# Tuning a nanobody against a Moraxella hemerythrin domain protein

The target was a hemerythrin domain-containing protein from Moraxella, possibly just one domain of it.

Target sequence: MSQSDIFSTLIHHHDIQRKLCQDFQHAITQQDRPKAESAFIPLKNELEAHAAAEERHLYVPVMAFDDGLELSRHAIAEHHEMDEMMAVLSDGRTGDERFFKTAQELIDETCTI

Starting nanobody, numbered sequentially along the chain: EVQLVESGGGLVQAGGSLRLSCAASGFTGSISISYWYRQAPGKEREWVAAIDSGGSTVYADSVKGRFTISRDNSKNTVYLQMNSLKPEDTAVYYCNVFIKRVKFFADAYWGQGTQVTVSS

The two are predicted to dock like this:
């Protein structure tokens, strides 16, 4: 797989993510929890796929080198933080105030709406 | 809008030096990992060097000890100092900069390329 194919894959994820972010933001703005939960399902799947693509592909040029593995550690740690936020949104027991606050934080830290 | 401005290429004799610059502007956020690549006529683009946000660097074997990648975060600029240049280093050099406009993800940006020609 060439370097240009890897970067095209990341661009594709950004395009899909933008649309899903807009749908989620709309539901959050309306404070419509059932609509937000429905919009979050495909967004969560895309954010997970996007994070996996970054972890696999962003650092490919340097992964053959011992020092290159260190370069990806920060991104992996941030993706774990994102996963914790998504767990809050997926837990049906999360109260509305915490749900909408966490949802807006996730949008702010993943979406360029 | 994000803009990358590459400079510093040119014609140099073998054994000489050049310093390439890649200045990024038009965004809020930070530069993550950055790469220099090069492409010689009729060949595939190849990776040359990398630098992360903390300043750690990795080099291709063909340039190790001769090239130095660096960054100035206050100027959002990535550099490639090329010393002891050889005719084999002749190529168009491209910067590839990853910019985080949001915390969890980065976007990739490519420069237009700058020609480096090393005469024997």
């Amino acid at each position: 797989m060439s370097q240009s194919d890897i970067f095209s894959t990341l661009i594709h994820h950004h395009d899909i993510q933008r649309k899903l972010c807009q749908d989620f933001q709309h539901a959050i703005t309306q404070q419509d929890r059932p609509k937000a939960e429905s919009a979050f399902i495909p967004l969560k799947n895309e954010l997970e796929a996007h994070a996996a693509a970054e972890e696999r592909h962003l650092y490919v040029p340097v992964m053959a080198f011992d020092d290159g593995l260190e370069l990806s550690r920060h991104a992996i740690a941030e993706h774990h933080e994102m996963d914790e936020m998504m767990a809050v949104l997926s837990d049906g027991r999360t109260g509305d105030e915490r749900f909408f606050k966490t949802a807006q934080e996730l949008i702010d830290e993943t979406c360029t709406i | 809008e994000v803009q990358l401005v590459e400079s510093g290429g040119g014609l140099v004799q073998a054994g000489g030096s050049l310093r390439l610059s890649c200045a990024a502007s038009g965004f809020t956020g930070s530069i993550s990992i950055s790469y220099w690549y090069r492409q010689a006529p009729g060949k595939e683009r190849e990776w040359v060097a990398a630098i992360d946000s903390g300043g750690s660097t990795v080099y291709a074997d063909s340039v190790k000890g001769r090239f130095t990648i660096s960054r100035d975060n206050s100027k959002n600029t990535v550099y490639l100092q090329m010393n002891s240049l050889k005719p084999e280093d002749t190529a168009v050099y491209y910067c590839n900069v990853f910019i985080k406009r949001v915390k969890f993800f980065a976007d990739a940006y490519w420069g237009q390329g700058t020609q480096v020609t090393v005469s024997s």

All structures, and all judgments of whether binding rose, fell or held, came from computation rather than measurement.

## 1. I33L, Y35M, A106P

Against the starting design, the predicted outcome for I33L, Y35M and A106P was a large loss. The mutant could not be placed reliably on the target. Originally, CDR1's I33 had rested on target L58, Y59 and L71, while Y35 hydrogen-bonded to the L58 backbone. In CDR3, A106 had made a backbone hydrogen bond to target E54. Methionine lacks tyrosine's hydroxyl and proline lacks a backbone NH, so both bonds may have been forfeited.

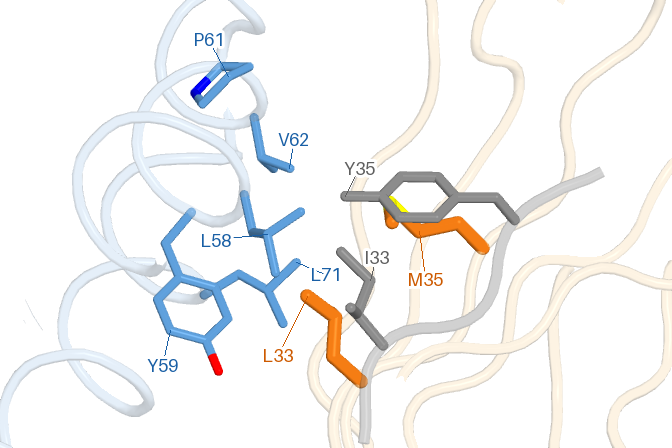
I33L and Y35M near target L58, Y59, P61 and L71, with old side chains gray, new ones orange and target residues blue. Dashes in these pictures mark polar contacts in a single prediction; some don't hold up in repeat predictions, and the text doesn't count them.

## 2. N96F, K100R, A106L

N96F, K100R and A106L together came out far worse than the start in the prediction, with no dependable binding position. Among these CDR3 residues, N96 had made no lasting contact, K100 had formed a salt bridge with target E78, and A106 had bonded through its backbone. Arginine kept the positive charge, so added bulk was a possible culprit, though it was unclear where.

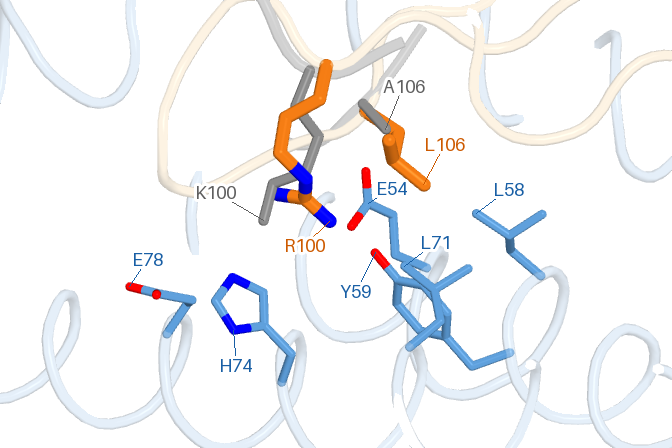
A106L and K100R near target E54, L58 and E78.

## 3. V102N, F105S

With V102N and F105S in CDR3, predicted affinity fell sharply and no convincing complex emerged. V102 had lain against target E109, T110 and C111, and F105 had nestled among target Q17, L47, H50, A51, M82 and T110. Small polar side chains probably filled this partly greasy site poorly.

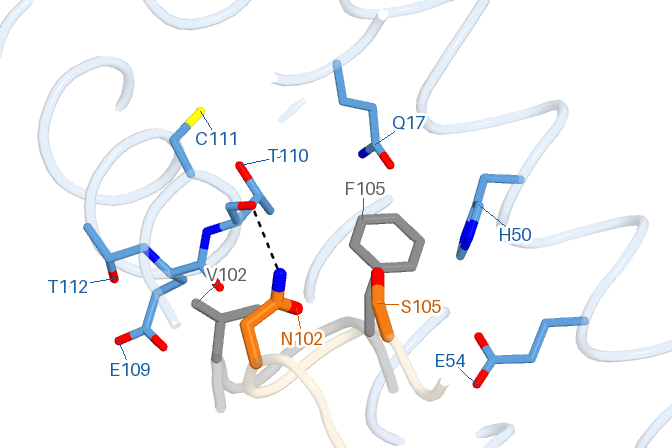
F105S and V102N near target Q17, H50, E109, T110 and C111.

## 4. Y35F, R101N, D107N

The mutant carrying Y35F, R101N and D107N was predicted to bind less tightly than the start. Without its hydroxyl, binder F35 lost the bond to target L58 and leaned on V62 instead of P61. In CDR3, N101 only grazed target T112, where arginine had packed, and N107 lost aspartate's hydrogen bond to target H14. The missing hydrogen bonds could explain the decline.

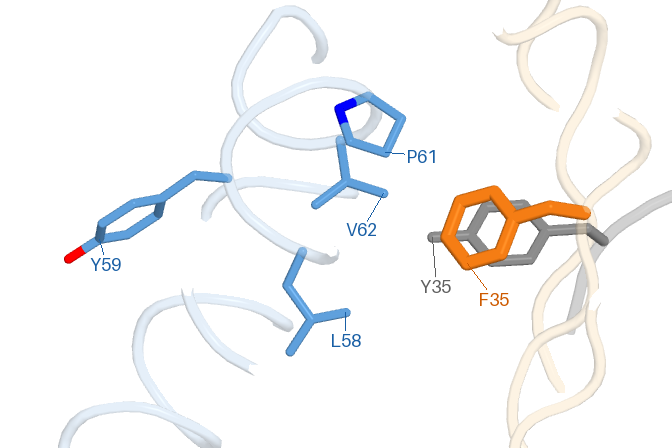
Y35F near target L58, P61 and V62.

## 5. K100Y, V102L, F104N

For K100Y, V102L and F104N, the computed verdict was a heavy loss, with no trustworthy pose. CDR3's F104 had lain across target E78, E81, M82, M85, E109 and T110, its backbone bonding to H79 and E109. Asparagine could hardly replace that ring, and tyrosine could not reproduce binder K100's salt bridge. The effect of enlarging V102 was inseparable from these.

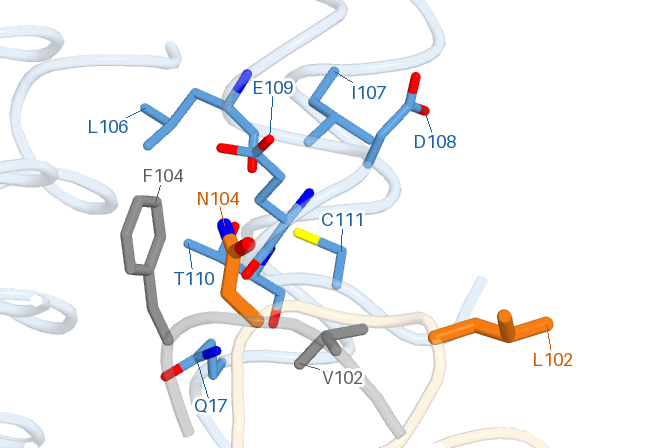
F104N and V102L, laid onto the earlier design's pose, near target L106, E109, T110 and C111.

## 6. F104L, D107N

Relative to the start, F104L with D107N was a large predicted loss, and the binder's placement became uncertain. Leucine remained hydrophobic but may have been too small to cover target M82 and M85 as phenylalanine had. The binder also gave up its negative charge beside target H14.

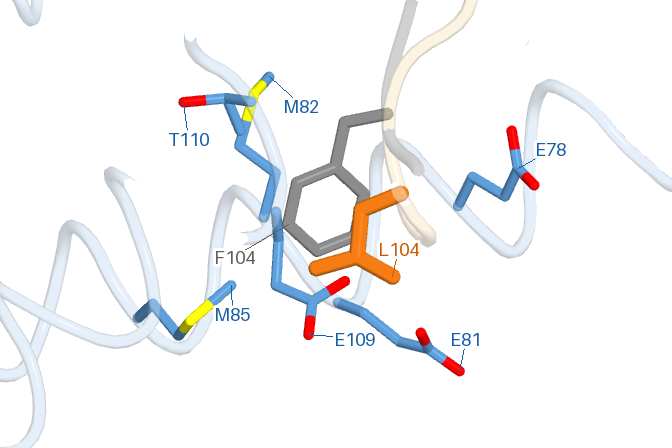
F104L near target E81, M82, M85 and T110.

## 7. Y35K, F105Q

Y35K and F105Q were modelled as far worse than the start, yielding no credible complex. Lysine put a charge where the binder's tyrosine ring had met target P61, and glutamine put an amide where phenylalanine had met target L47, A51 and M82. Both patches probably preferred less polar partners.

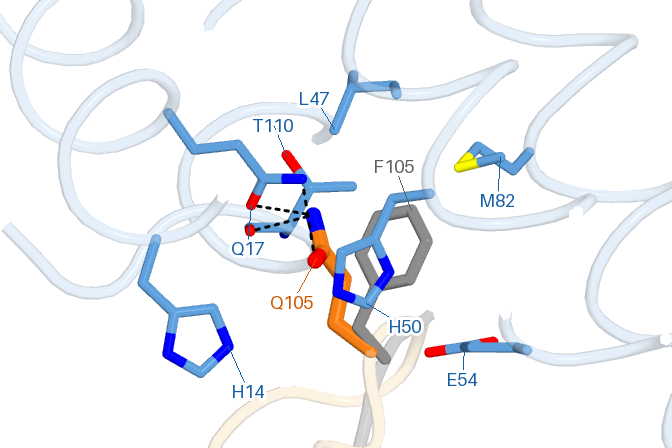
F105Q near target L47, H50, M82 and T110.

## 8. Y35V, F105P, D107N

Introducing Y35V, F105P and D107N sent predicted affinity steeply down, leaving the pose unresolved. Valine could not supply the binder's side-chain hydrogen bond to target L58. Proline may have bent CDR3 where F105 had reached toward target H50 and M82, while the partner of target H14 was again neutralized.

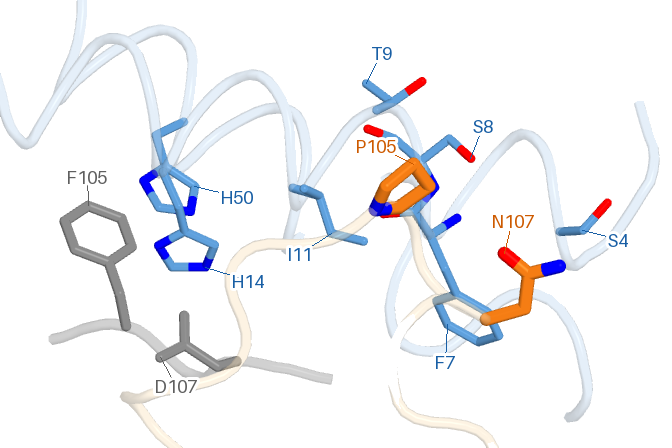
F105P and D107N, laid onto the earlier design's pose, near target F7, H14 and H50.

## 9. S56V, D107N

The S56V and D107N mutant was expected to bind more weakly than the start. In CDR2, serine had only brushed target L71, whereas valine packed against target D67. Binder N107 kept both its hydrogen bond and its packing with target H14 this time. The contacts did not explain the loss, though aspartate's charge may have mattered.

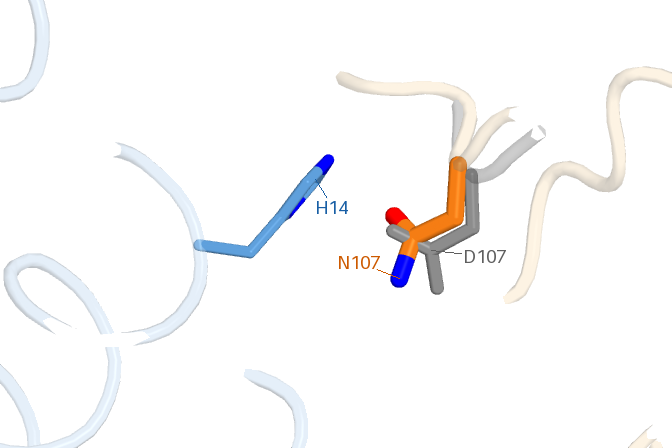
D107N beside target H14.

## 10. S30H, K103R, A106Y

The computed verdict on S30H, K103R and A106Y was a loss, so the start remained the best design so far. CDR1 position 30 stayed off the target. Like lysine, CDR3's R103 formed a salt bridge with target E81 and a backbone bond with E109. Binder Y106 kept its backbone bond to target E54, added one to H14, and packed against E54 and L58. Binder I33 slipped off target Y59, but the contacts gave no clear explanation.

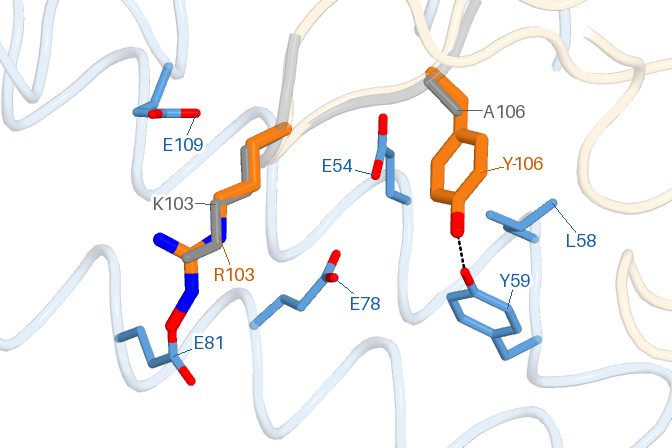
K103R and A106Y near target E54, L58, E81 and E109.

## 11. I33A, R101E, F105L

Compared with the start, I33A, R101E and F105L brought a predicted gain, and all three were carried forward. Each replacement actually reduced its own contacts. Binder A33 only skimmed target L58, E101 hardly reached target T112, and L105 kept target H50, A51, M82 and T110 but released Q17 and L47.

Elsewhere, binder Y35 gained packing with target L58, N96 hydrogen-bonded to target H57, and F98 reached target E54. Smaller side chains may have let the binder settle against this helix, though no single replacement could be credited.

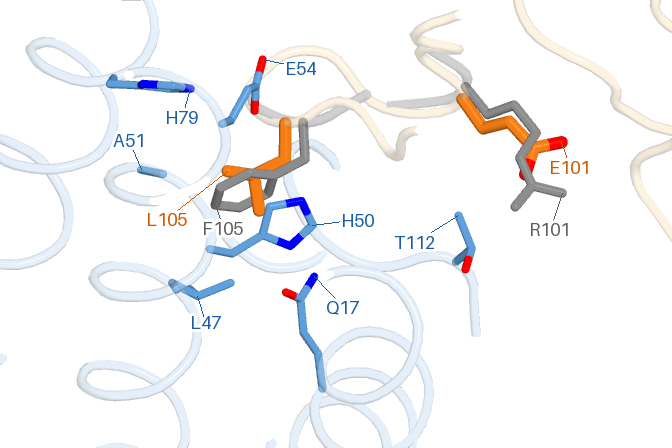
F105L and R101E near target L47, H50, A51 and T112.

## 12. A33F, E101D, A108P

A33F, E101D and A108P fared far worse in the prediction than mutant 11, now the best design so far. The pose shifted. Binder F33 touched target L71 instead of L58, D101 lost its faint contact, and CDR3 position 108 moved from target F7 to L10 and L58. The binder lost its K100 salt bridge and the N96 and F98 contacts with target H57. The bulky ring or rigid proline may have displaced it.

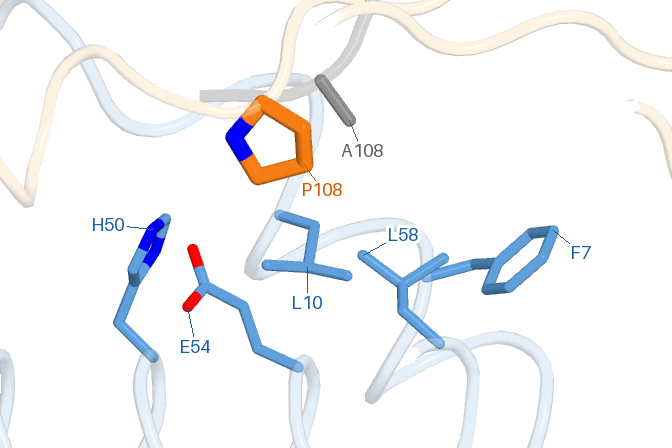
A108P near target F7, L10 and L58.

## 13. S56F, A108V

When S56F and A108V went into mutant 11, predicted affinity rose, making this the best design so far. Where serine had scarcely met target L71, binder F56 spread across D67, E70 and L71. Binder V108 traded alanine's contact with target F7 for H57. Binder A106 gained packing against target E54, although N96 lost its hydrogen bond. The extra nonpolar surface probably helped, but the two replacements were not tested separately.

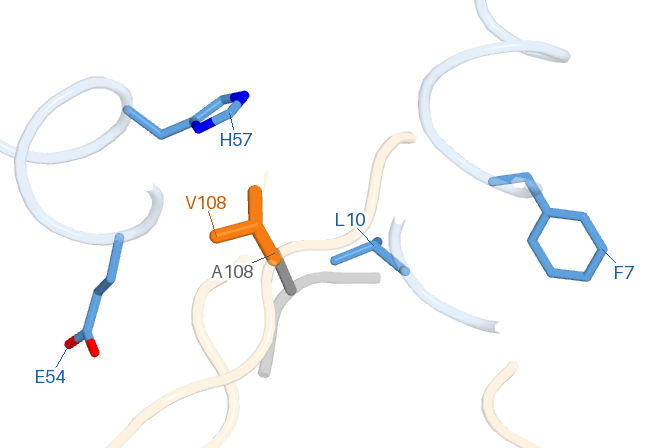
A108V near target F7, E54 and H57.

## 14. D52Y, F104L

The D52Y and F104L mutant was predicted to bind less tightly than mutant 13, and it adopted a different pose. CDR2's D52 had touched target L71, whereas tyrosine met P42, N45 and E46, hydrogen-bonding to the last. Binder L104 left phenylalanine's site and only grazed target A52 and E55. As in mutant 6, leucine seemed a poor anchor there, though tyrosine could also have driven the move.

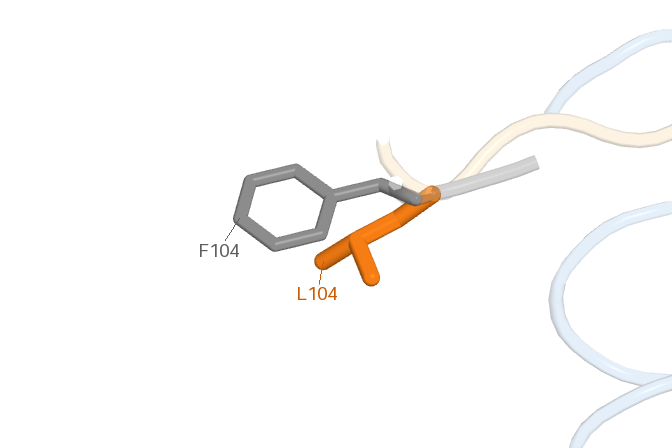
F104L with the old binder laid onto the new pose, where no target residue was close enough to draw.

## 15. Y35H, F98L

For Y35H and F98L, the computed verdict against mutant 13 was a loss. The shorter binder H35 lost tyrosine's bond to target L58 and only brushed its surroundings. CDR3's L98 kept target H57 and L58 but no longer reached E54. Binder N96 regained its hydrogen bond, which apparently did not offset the thinner packing.

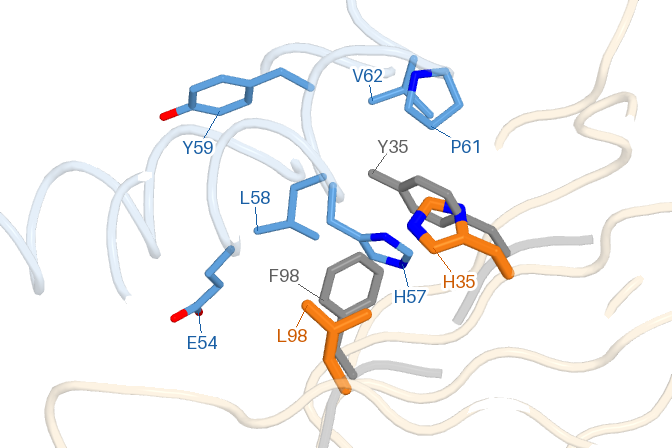
Y35H and F98L near target E54, H57, L58 and P61.

## 16. F56H, F98V, D107H

Measured by prediction against mutant 13, F56H, F98V and D107H amounted to a large loss. Binder H56 kept just a light touch on target L71, and V98 held only target L58. Binder H107 still lay against target H14 but lacked aspartate's hydrogen bonds to H14 and H50. Binder Y35, Y37 and W47 all left target P61, suggesting that the whole interface had loosened.

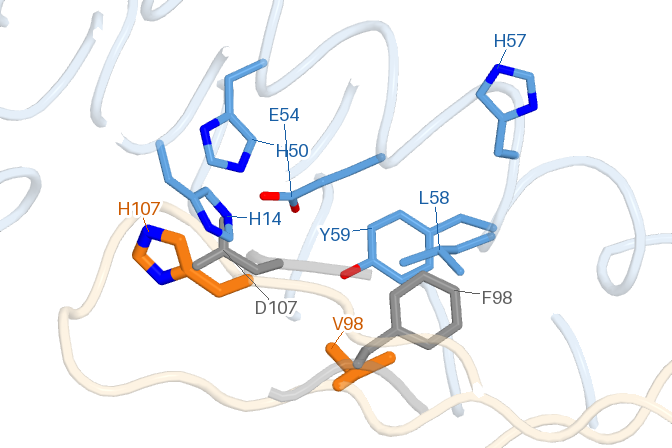
D107H and F98V near target H14, H50, H57 and L58.

## 17. F98E, V102P, Y109W

F98E, V102P and Y109W were modelled as far worse than mutant 13, with no settled pose. Binder F98 had packed against target E54, which glutamate might repel. Proline may have distorted CDR3 where V102 had met target E109 and T110. Binder Y109 had only skimmed target H14, so tryptophan's role was unclear.

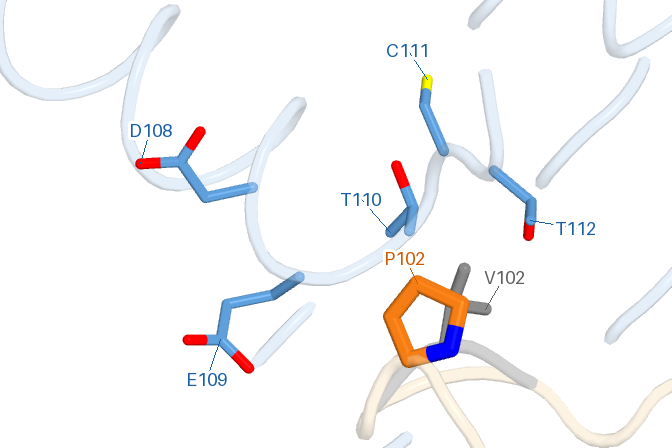
V102P near target E109, T110 and C111.

## 18. F104R, D107N

Putting F104R and D107N into mutant 13 lowered predicted affinity drastically, and no reliable complex formed. Despite the nearby target glutamates, arginine probably suited the nonpolar surface of M82, M85 and L106 poorly. The binder also lost the charge that had faced target H14 and H50.

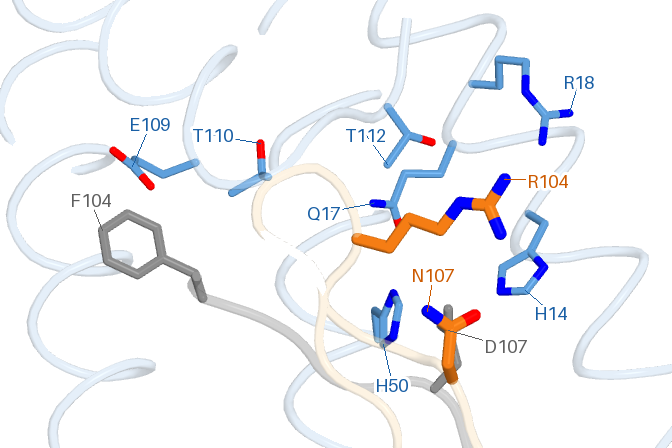
F104R and D107N, laid onto the earlier design's pose, near target H14, H50, E109 and T110.

## The final design

Mutant 13 was the overall best, carrying I33A, S56F, R101E, F105L and A108V. It was predicted to bind far better than the start, with moderate confidence in the modelled interface.

Final sequence: EVQLVESGGGLVQAGGSLRLSCAASGFTGSISASYWYRQAPGKEREWVAAIDSGGFTVYADSVKGRFTISRDNSKNTVYLQMNSLKPEDTAVYYCNVFIKEVKFLADVYWGQGTQVTVSS

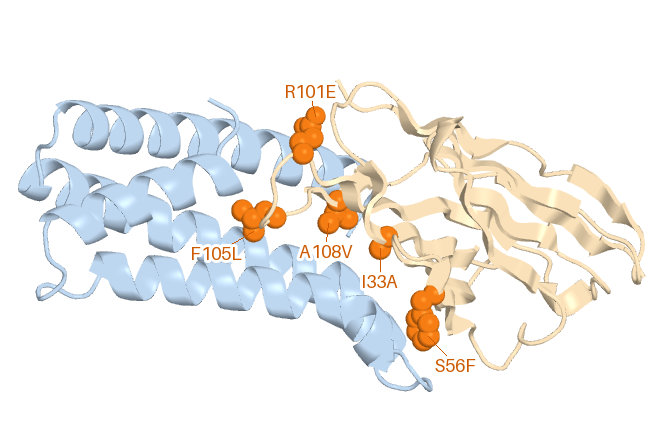
The final complex, with the target pale blue, the binder pale orange and side chains that differ from the start as orange spheres.

## What this target wants from a binder

The predictions favored a hydrophobic CDR3 anchor: F104 against target M82, M85 and L106, and L105 against H50, A51 and M82. Around it they favored binder K100 and K103 paired with target E78 and E81, D107 bonded to target H14 and H50, and backbone bonds from binder positions 103, 104 and 106.

Aromatic residues carried much of the rest: binder Y35 bonded to target L58, F98 lay along target E54, H57 and L58, and framework Y37 and W47 covered target P61. The gains came with alanine at binder position 33, glutamate at 101, leucine at 105, phenylalanine at 56 beside target L71, and valine at 108 beside H57.

The predictions disfavored mutants that replaced binder Y35, F98, F104 or D107, put a polar residue at 105, or added proline to CDR3. Because every mutant combined replacements, these preferences remained inferences about individual positions.